The binder covers a mostly helical surface, rich in glutamates and dotted with hydrophobic side chains, on a C_GCAxxG_C_C family protein from Eubacteriales. All structures and outcomes here are computed rather than measured, so real binding may differ.

Target sequence: MSNITEYFYKGGLNCAESTMRCLIENEVVDIPLESVRMMSGFGGGMQRGAVCGAVISAVAAIGSKTGRVEPGESRQPSAAAVREFLNRFEDEFGTLYCHELQKTYVKEHALKSEGMYRACTVFVEKAVELTEEILQKNG

Starting binder, a nanobody: DVQLVESGGGLVQPGGSLRLSCAASESLRHFYLLAWYRQGPGEQRELVAVIDSSGHPSYADSVKGRFTISRDNAKNMVYLLMSNLRPEDTAVYYCNRFGLKPWGQGTQVTVSS

Numbering runs sequentially along each chain, not by an antibody scheme. Each variant is made from, and compared with, the best design so far, called the incumbent. Edited residues belong to the binder, whose variable loops are CDR1 to CDR3, and their contact partners belong to the target.

## Variant 1: positions 32 and 98

What comes of phenylalanine in place of Tyr32 and leucine in place of Phe98? In CDR1, Tyr32 rests against the target's Thr5 and Thr121, and its backbone hydrogen-bonds to Glu125. In CDR3, Phe98 contacts His109, Ala110, Ala119 and Val122, with a backbone hydrogen bond to Tyr105.

Result: The variant ranks better and becomes the incumbent. Both backbone bonds survive. Phe32 adds contact with Tyr9, while Leu98 packs against Ala119 alone and the binder's Tyr37 and Leu47 settle against His109. This new packing may offset the smaller side chain, but neither edit can be credited separately.

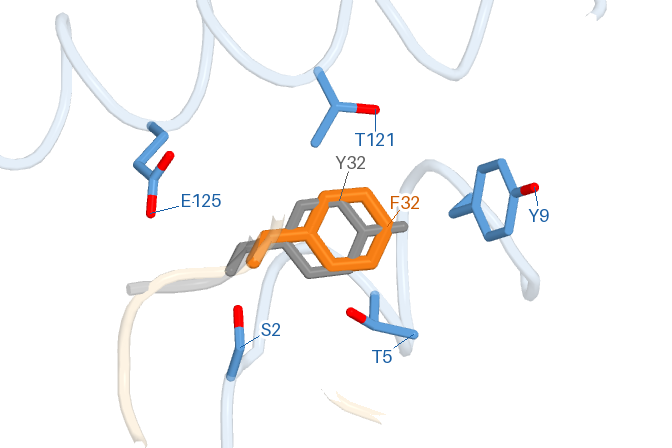
Phenylalanine (orange) in place of Tyr32 (gray), with target residues including Thr5, Tyr9 and Thr121 in blue. These views use one predicted model apiece and draw its polar contacts as dashes; the description keeps to bonds found in a majority of the models.

## Variant 2: position 99

The backbone of Gly99 hydrogen-bonds to the target's Tyr105. What does proline in place of Gly99 do?

Result: Predicted affinity falls sharply, and no reliable pose emerges. Proline restricts the backbone and lacks an amide hydrogen, so it probably disturbs the loop shape that meets Tyr105.

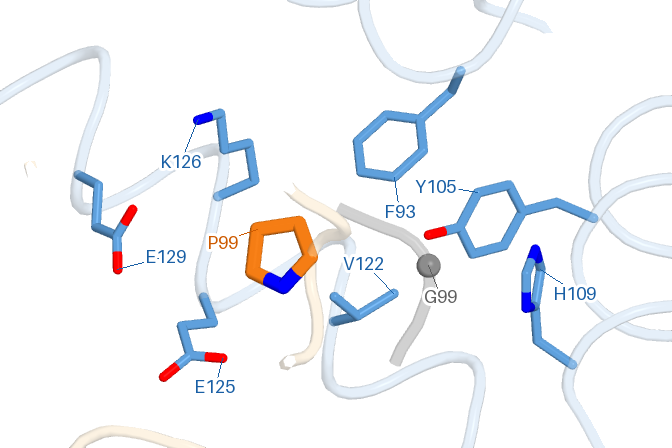
Proline in place of Gly99, overlaid on the incumbent's pose near the target's Tyr105, His109 and Val122.

## Variant 3: positions 53 and 97

How does the binder fare with arginine in place of Ser53 and tyrosine in place of Arg97? Ser53, in CDR2, hydrogen-bonds to the target's Thr5, and Arg97 forms salt bridges with Glu125 and Glu129.

Result: It ranks far worse and cannot be placed with confidence. Tyrosine has no positive charge to offer the two glutamates, a plausible cause, though a bulky arginine at 53 could also contribute.

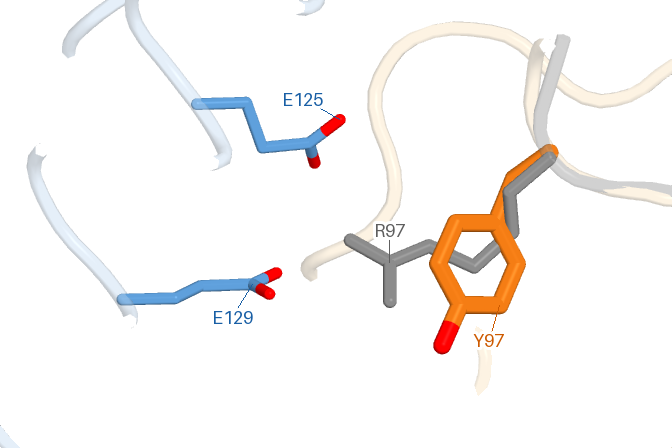
Tyrosine in place of Arg97, overlaid on the incumbent's pose beside the target's Glu125 and Glu129.

## Variant 4: position 98

Leu98 touches the target's Ala119 and bonds through its backbone to Tyr105. What follows from arginine in place of Leu98?

Result: Predicted affinity rises greatly, making this the incumbent. Arg98 keeps the Tyr105 bond, lies against His109 and Val122, hydrogen-bonds to the backbones of His109 and Arg118, and forms a salt bridge with Glu114. Its long stem and charged tip seem to suit a site that is both greasy and polar. That apparently outweighs the like charge of nearby Arg118 and the lost contacts between the binder's Ser58 and Glu114.

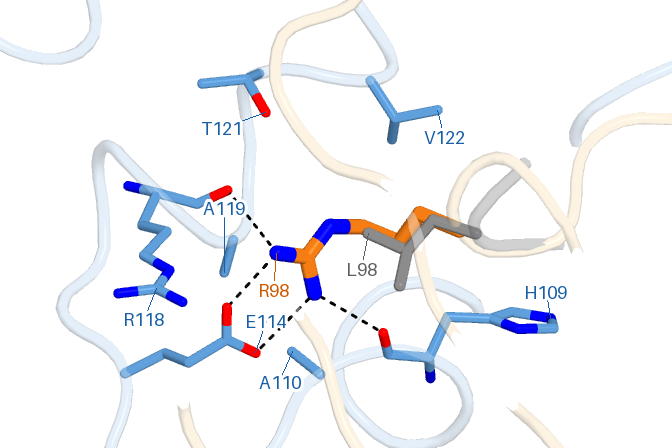
Arginine in place of Leu98, among the target's His109, Glu114, Arg118 and Val122.

## Variant 5: positions 32 and 97

What about valine in place of Phe32 and asparagine in place of Arg97? Phe32 sits against the target's Thr5 and Thr121, while Arg97 pairs with Glu125 and Glu129.

Result: The variant underperforms in silico. Val32 contacts Ile4, Tyr9, Thr121 and Glu125, with a backbone bond to the last. Asn97 offers only a hydrogen bond to Glu125, so the missing salt bridges are the likelier cost, although the edits are not separated.

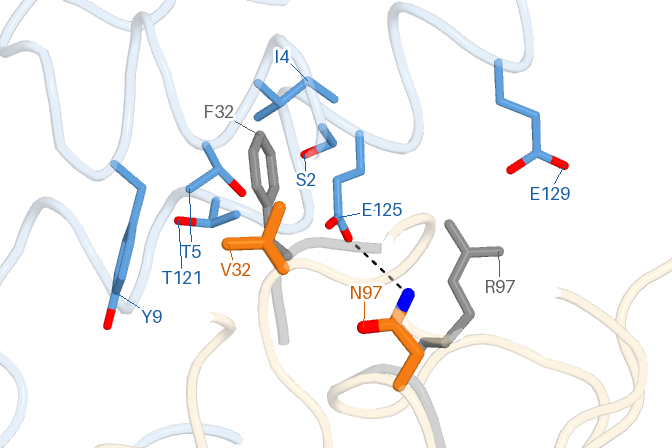
Valine in place of Phe32 and asparagine in place of Arg97, with the target's Tyr9, Thr121, Glu125 and Glu129.

## Variant 6: positions 98 and 99

Arg98 reaches the target's His109, Glu114, Arg118 and Val122, and both it and Gly99 make backbone bonds to Tyr105. What happens with lysine in place of Arg98 and arginine in place of Gly99?

Result: The predicted effect is strongly negative, and the pose is uncertain. Lysine keeps the charge but lacks arginine's broad hydrogen-bonding tip, and position 99 may have no room for a side chain. Either could be responsible.

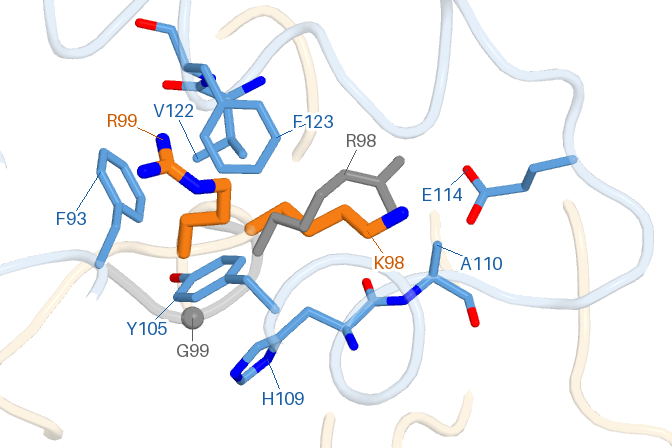
Lysine in place of Arg98 and arginine in place of Gly99, overlaid on the incumbent's pose near the target's Tyr105, His109 and Glu114.

## Variant 7: positions 28 and 33

How does CDR1 respond to lysine in place of Leu28 and threonine in place of Leu33? Leu28 has no lasting contact, and Leu33 only grazes the target's Glu114, Arg118 and Thr121.

Result: This variant is predicted to bind better and takes over as incumbent. Lys28 forms a salt bridge with Glu132, while Thr33 brushes Thr5, Tyr9, Thr121 and Glu125. Elsewhere in the binder, Ser53 gains a hydrogen bond to Asn3, the Tyr59 backbone gains one to Ser113, and Arg98 meets Ala119 and no longer sits close to Arg118's charge. The benefit could come from the new charge pair, these adjustments, or both.

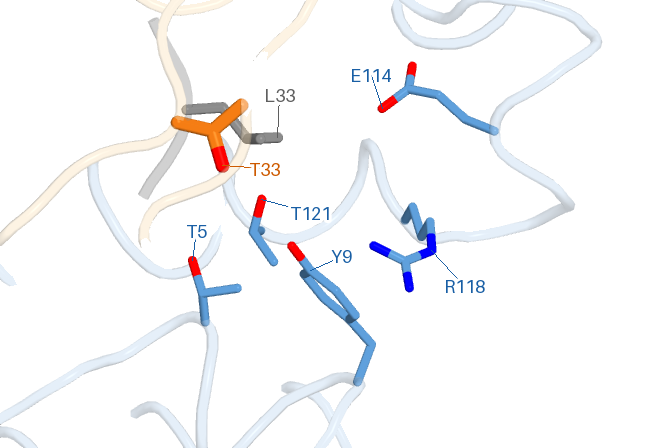
Threonine in place of Leu33, with the target's Thr5, Tyr9, Glu114, Arg118 and Thr121.

## Variant 8: positions 54 and 100

Ser54 lightly touches the target's Lys10. Leu100 nestles against Glu92, Phe93, Val122 and Lys126, with a backbone bond to Tyr105. What do glycine in place of Ser54 and isoleucine in place of Leu100 bring?

Result: The ranking is about the same, so the incumbent stays. Gly54 grazes Thr5, and Ile100 keeps leucine's contacts, as suits a similar hydrophobic residue. The binder loses the links from Asp52 to Arg118, Ser53 to Asn3 and Arg97 to Glu125, at no evident cost.

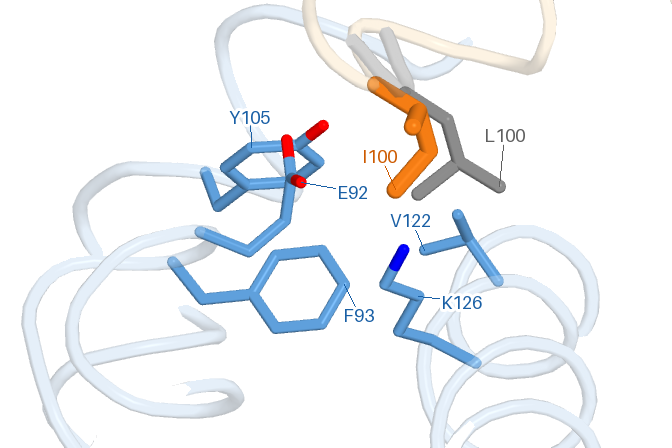
Isoleucine in place of Leu100, with the target's Glu92, Phe93, Tyr105, Val122 and Lys126.

## Variant 9: positions 52 and 98

What is the effect of asparagine in place of Asp52 and lysine in place of Arg98? Asp52 touches the target's Tyr9 and forms a salt bridge with Arg118. Arg98 engages Tyr105, His109, Glu114, Ala119 and Val122.

Result: The design is predicted to bind far worse, with no trustworthy pose. Asparagine removes the charge facing Arg118, and lysine may fail to reproduce arginine's bonds. Both variants carrying Lys98 fare badly, but neither tests it alone.

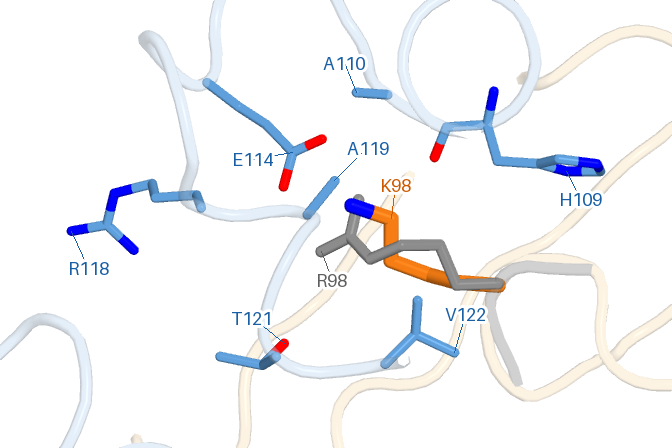
Lysine in place of Arg98, overlaid on the incumbent's pose near the target's His109, Glu114 and Ala119.

## Variant 10: positions 58 and 98

Ser58 skims the target's Leu111, Ser113 and Glu114, while Arg98 holds its network around His109 and Glu114. How do asparagine in place of Ser58 and proline in place of Arg98 perform?

Result: They underperform heavily in silico, and the binder shifts. Pro98 rests against Tyr117, and Asn58 hydrogen-bonds to Tyr9 and the Met116 backbone. The binder's Tyr37 and Leu47 leave His109, although His30 gains contact with Glu132. Losing the arginine and stiffening the loop probably unseats CDR3, but Asn58 may share responsibility.

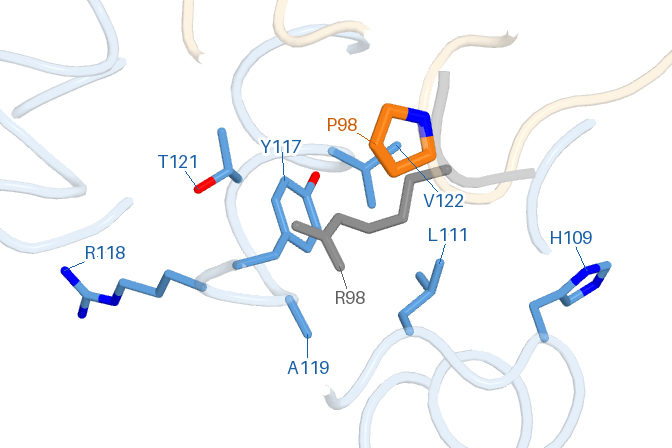
Proline in place of Arg98, with the target's His109, Tyr117 and Arg118.

## Variant 11: positions 54 and 56

What comes of glycine in place of Ser54 and isoleucine in place of His56? In CDR2, Ser54 just reaches the target's Lys10, and His56 has no stable partner.

Result: Predicted affinity is essentially unchanged. Gly54 brushes Thr5 and Ile56 leans on Tyr9. The binder's His30 gains a hydrogen bond to Glu132 as Ser53 loses its own to Asn3. These exchanges may be minor or may cancel.

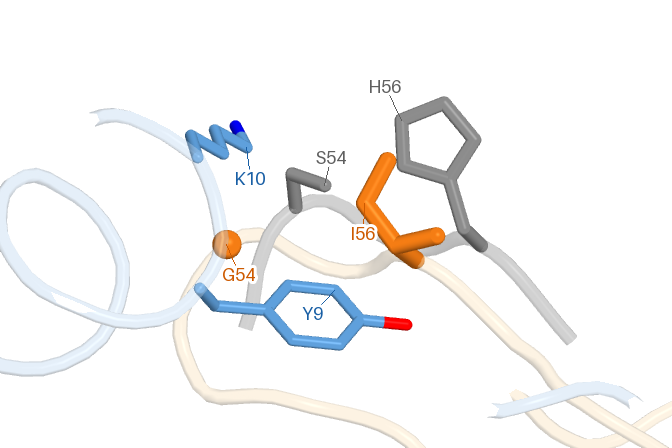
Isoleucine in place of His56 and glycine in place of Ser54, with the target's Tyr9 and Lys10.

## Variant 12: positions 53 and 100

Ser53 hydrogen-bonds to the target's Asn3, and Leu100 covers the patch around Phe93 and Val122. What happens with glycine in place of Ser53 and isoleucine in place of Leu100?

Result: The variant ranks about level with the incumbent. Gly53 merely grazes Thr5, and Ile100 retains the patch except for Lys126. The binder's Arg97 loses its Glu125 bridge and lies near the like-charged Lys126. The surviving hydrophobic contacts may matter more than those lost.

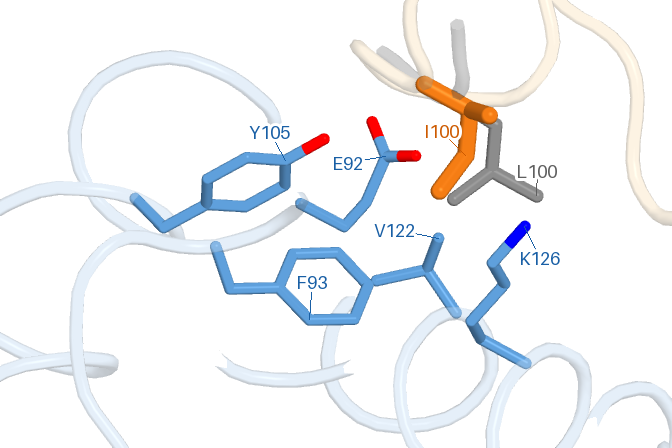
Isoleucine in place of Leu100, beside the target's Phe93, Val122 and Lys126.

## Variant 13: position 56

His56 makes no consistent contact with the target. What does isoleucine in place of His56 do alone?

Result: The predicted effect is neutral. Ile56 hydrogen-bonds to the target's Arg118 through its backbone, instead of touching Tyr9 as in variant 11, which suggests that its side chain has no fixed niche.

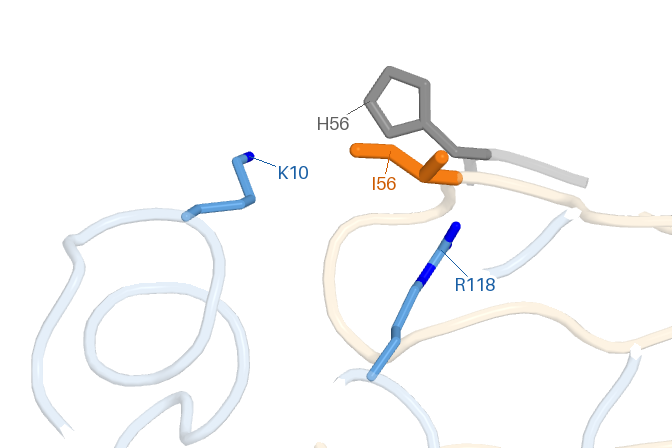
Isoleucine in place of His56, with the target's Lys10 and Arg118.

## Variant 14: positions 29 and 53

What about phenylalanine in place of Arg29 and glycine in place of Ser53? Arg29, in CDR1, makes glancing contact with the target's Met1, and Ser53 bonds to Asn3.

Result: The ranking hardly moves. Phe29 finds no regular partner, Gly53 skims Thr5, and the binder's Phe31 comes against Ser2. An aromatic ring presumably adds little without a surface to cover.

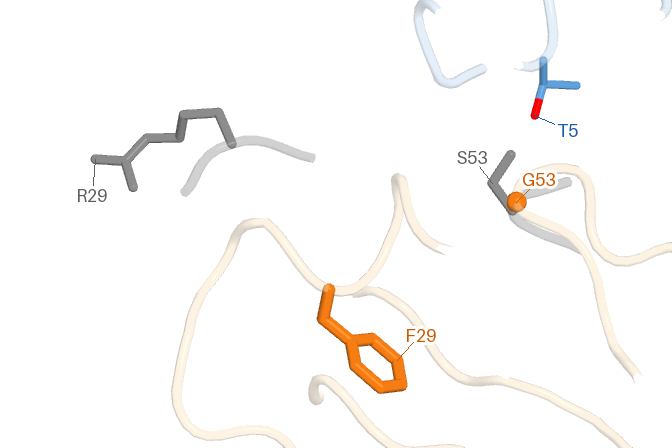
Phenylalanine in place of Arg29 and glycine in place of Ser53, with the target's Thr5 and the incumbent overlaid on the new pose.

## Variant 15: position 100

Leu100 contacts the target's Glu92, Phe93, Val122 and Lys126 and bonds to Tyr105. How does isoleucine in place of Leu100 fare by itself?

Result: It performs much like the incumbent in silico. Ile100 keeps all these partners but Lys126. The links to the target's Arg118, Asn3 and Glu125 that vanish in variant 8 vanish again, suggesting that they are dispensable here.

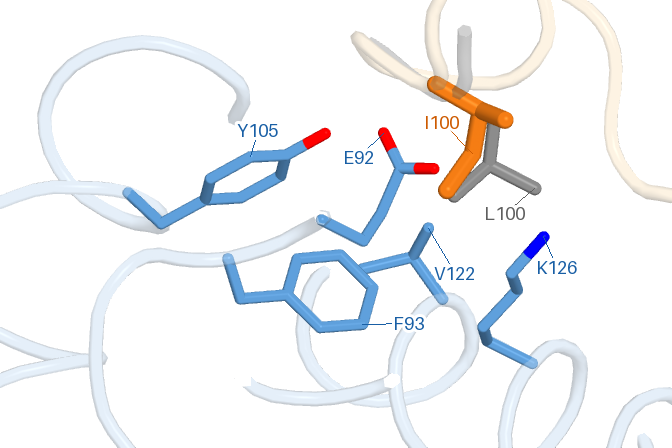
Isoleucine in place of Leu100, near the target's Glu92, Phe93 and Val122.

## Variant 16: positions 53 and 54

What follows from glycine in place of both Ser53 and Ser54? The first bonds to the target's Asn3, and the second brushes Lys10.

Result: Predicted affinity holds about steady, and the incumbent remains. Both glycines only graze Thr5, and the binder's Arg97 loses its Glu125 bridge. Neither serine side chain appears essential.

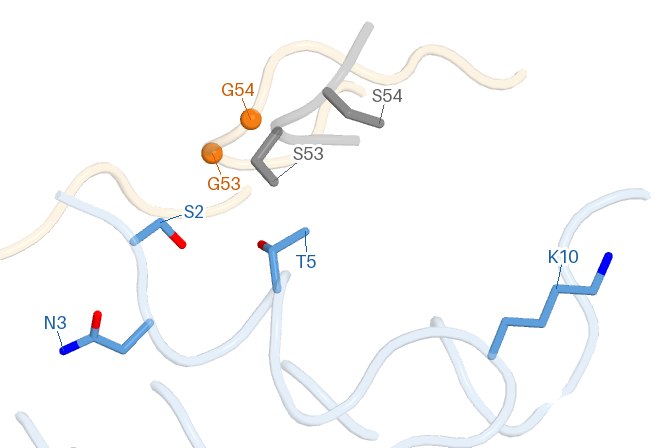
Glycine in place of both Ser53 and Ser54, with the target's Ser2, Asn3, Thr5 and Lys10.

## What the predictions favor

The best design is variant 7, which carries Lys28, Phe32, Thr33 and Arg98. It ranks far better than the start, and its interface is predicted with moderate confidence.

Final sequence: DVQLVESGGGLVQPGGSLRLSCAASESKRHFFTLAWYRQGPGEQRELVAVIDSSGHPSYADSVKGRFTISRDNAKNMVYLLMSNLRPEDTAVYYCNRRGLKPWGQGTQVTVSS

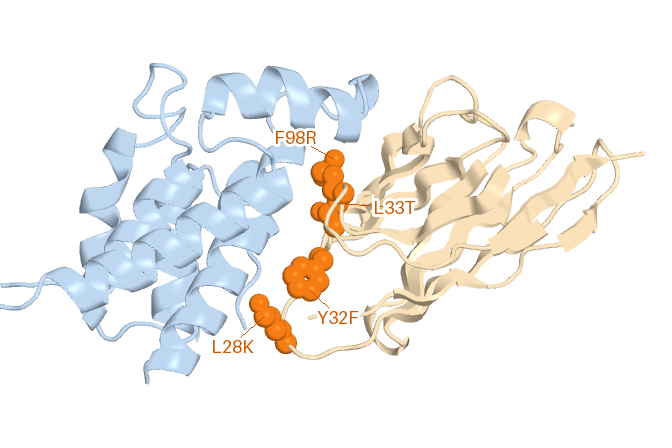
The whole final complex, with the target pale blue, the binder pale orange and side chains that differ from the start as orange spheres.

The predictions favor an interface carried by CDR3. Arginine at 98 has the clearest support, combining packing, hydrogen bonds and a salt bridge to the target's Glu114. Around it, they favor arginine at 97 facing Glu125 and Glu129, glycine at 99 beside Tyr105, and leucine or isoleucine at 100 over Phe93 and Val122.

In CDR1, Lys28 facing the target's Glu132, Phe32 and Thr33 are favored, though each arrives with another edit. The binder's Tyr37, Leu47 and Lys101 add contacts but go untested, while positions 29, 54 and 56 accept the edits tried without gain, as does 53 with glycine.

The predictions argue against proline at 99. On the evidence of paired edits only, they also discourage lysine or proline at 98, arginine at 53 or 99, and removing the charge at 52 or 97.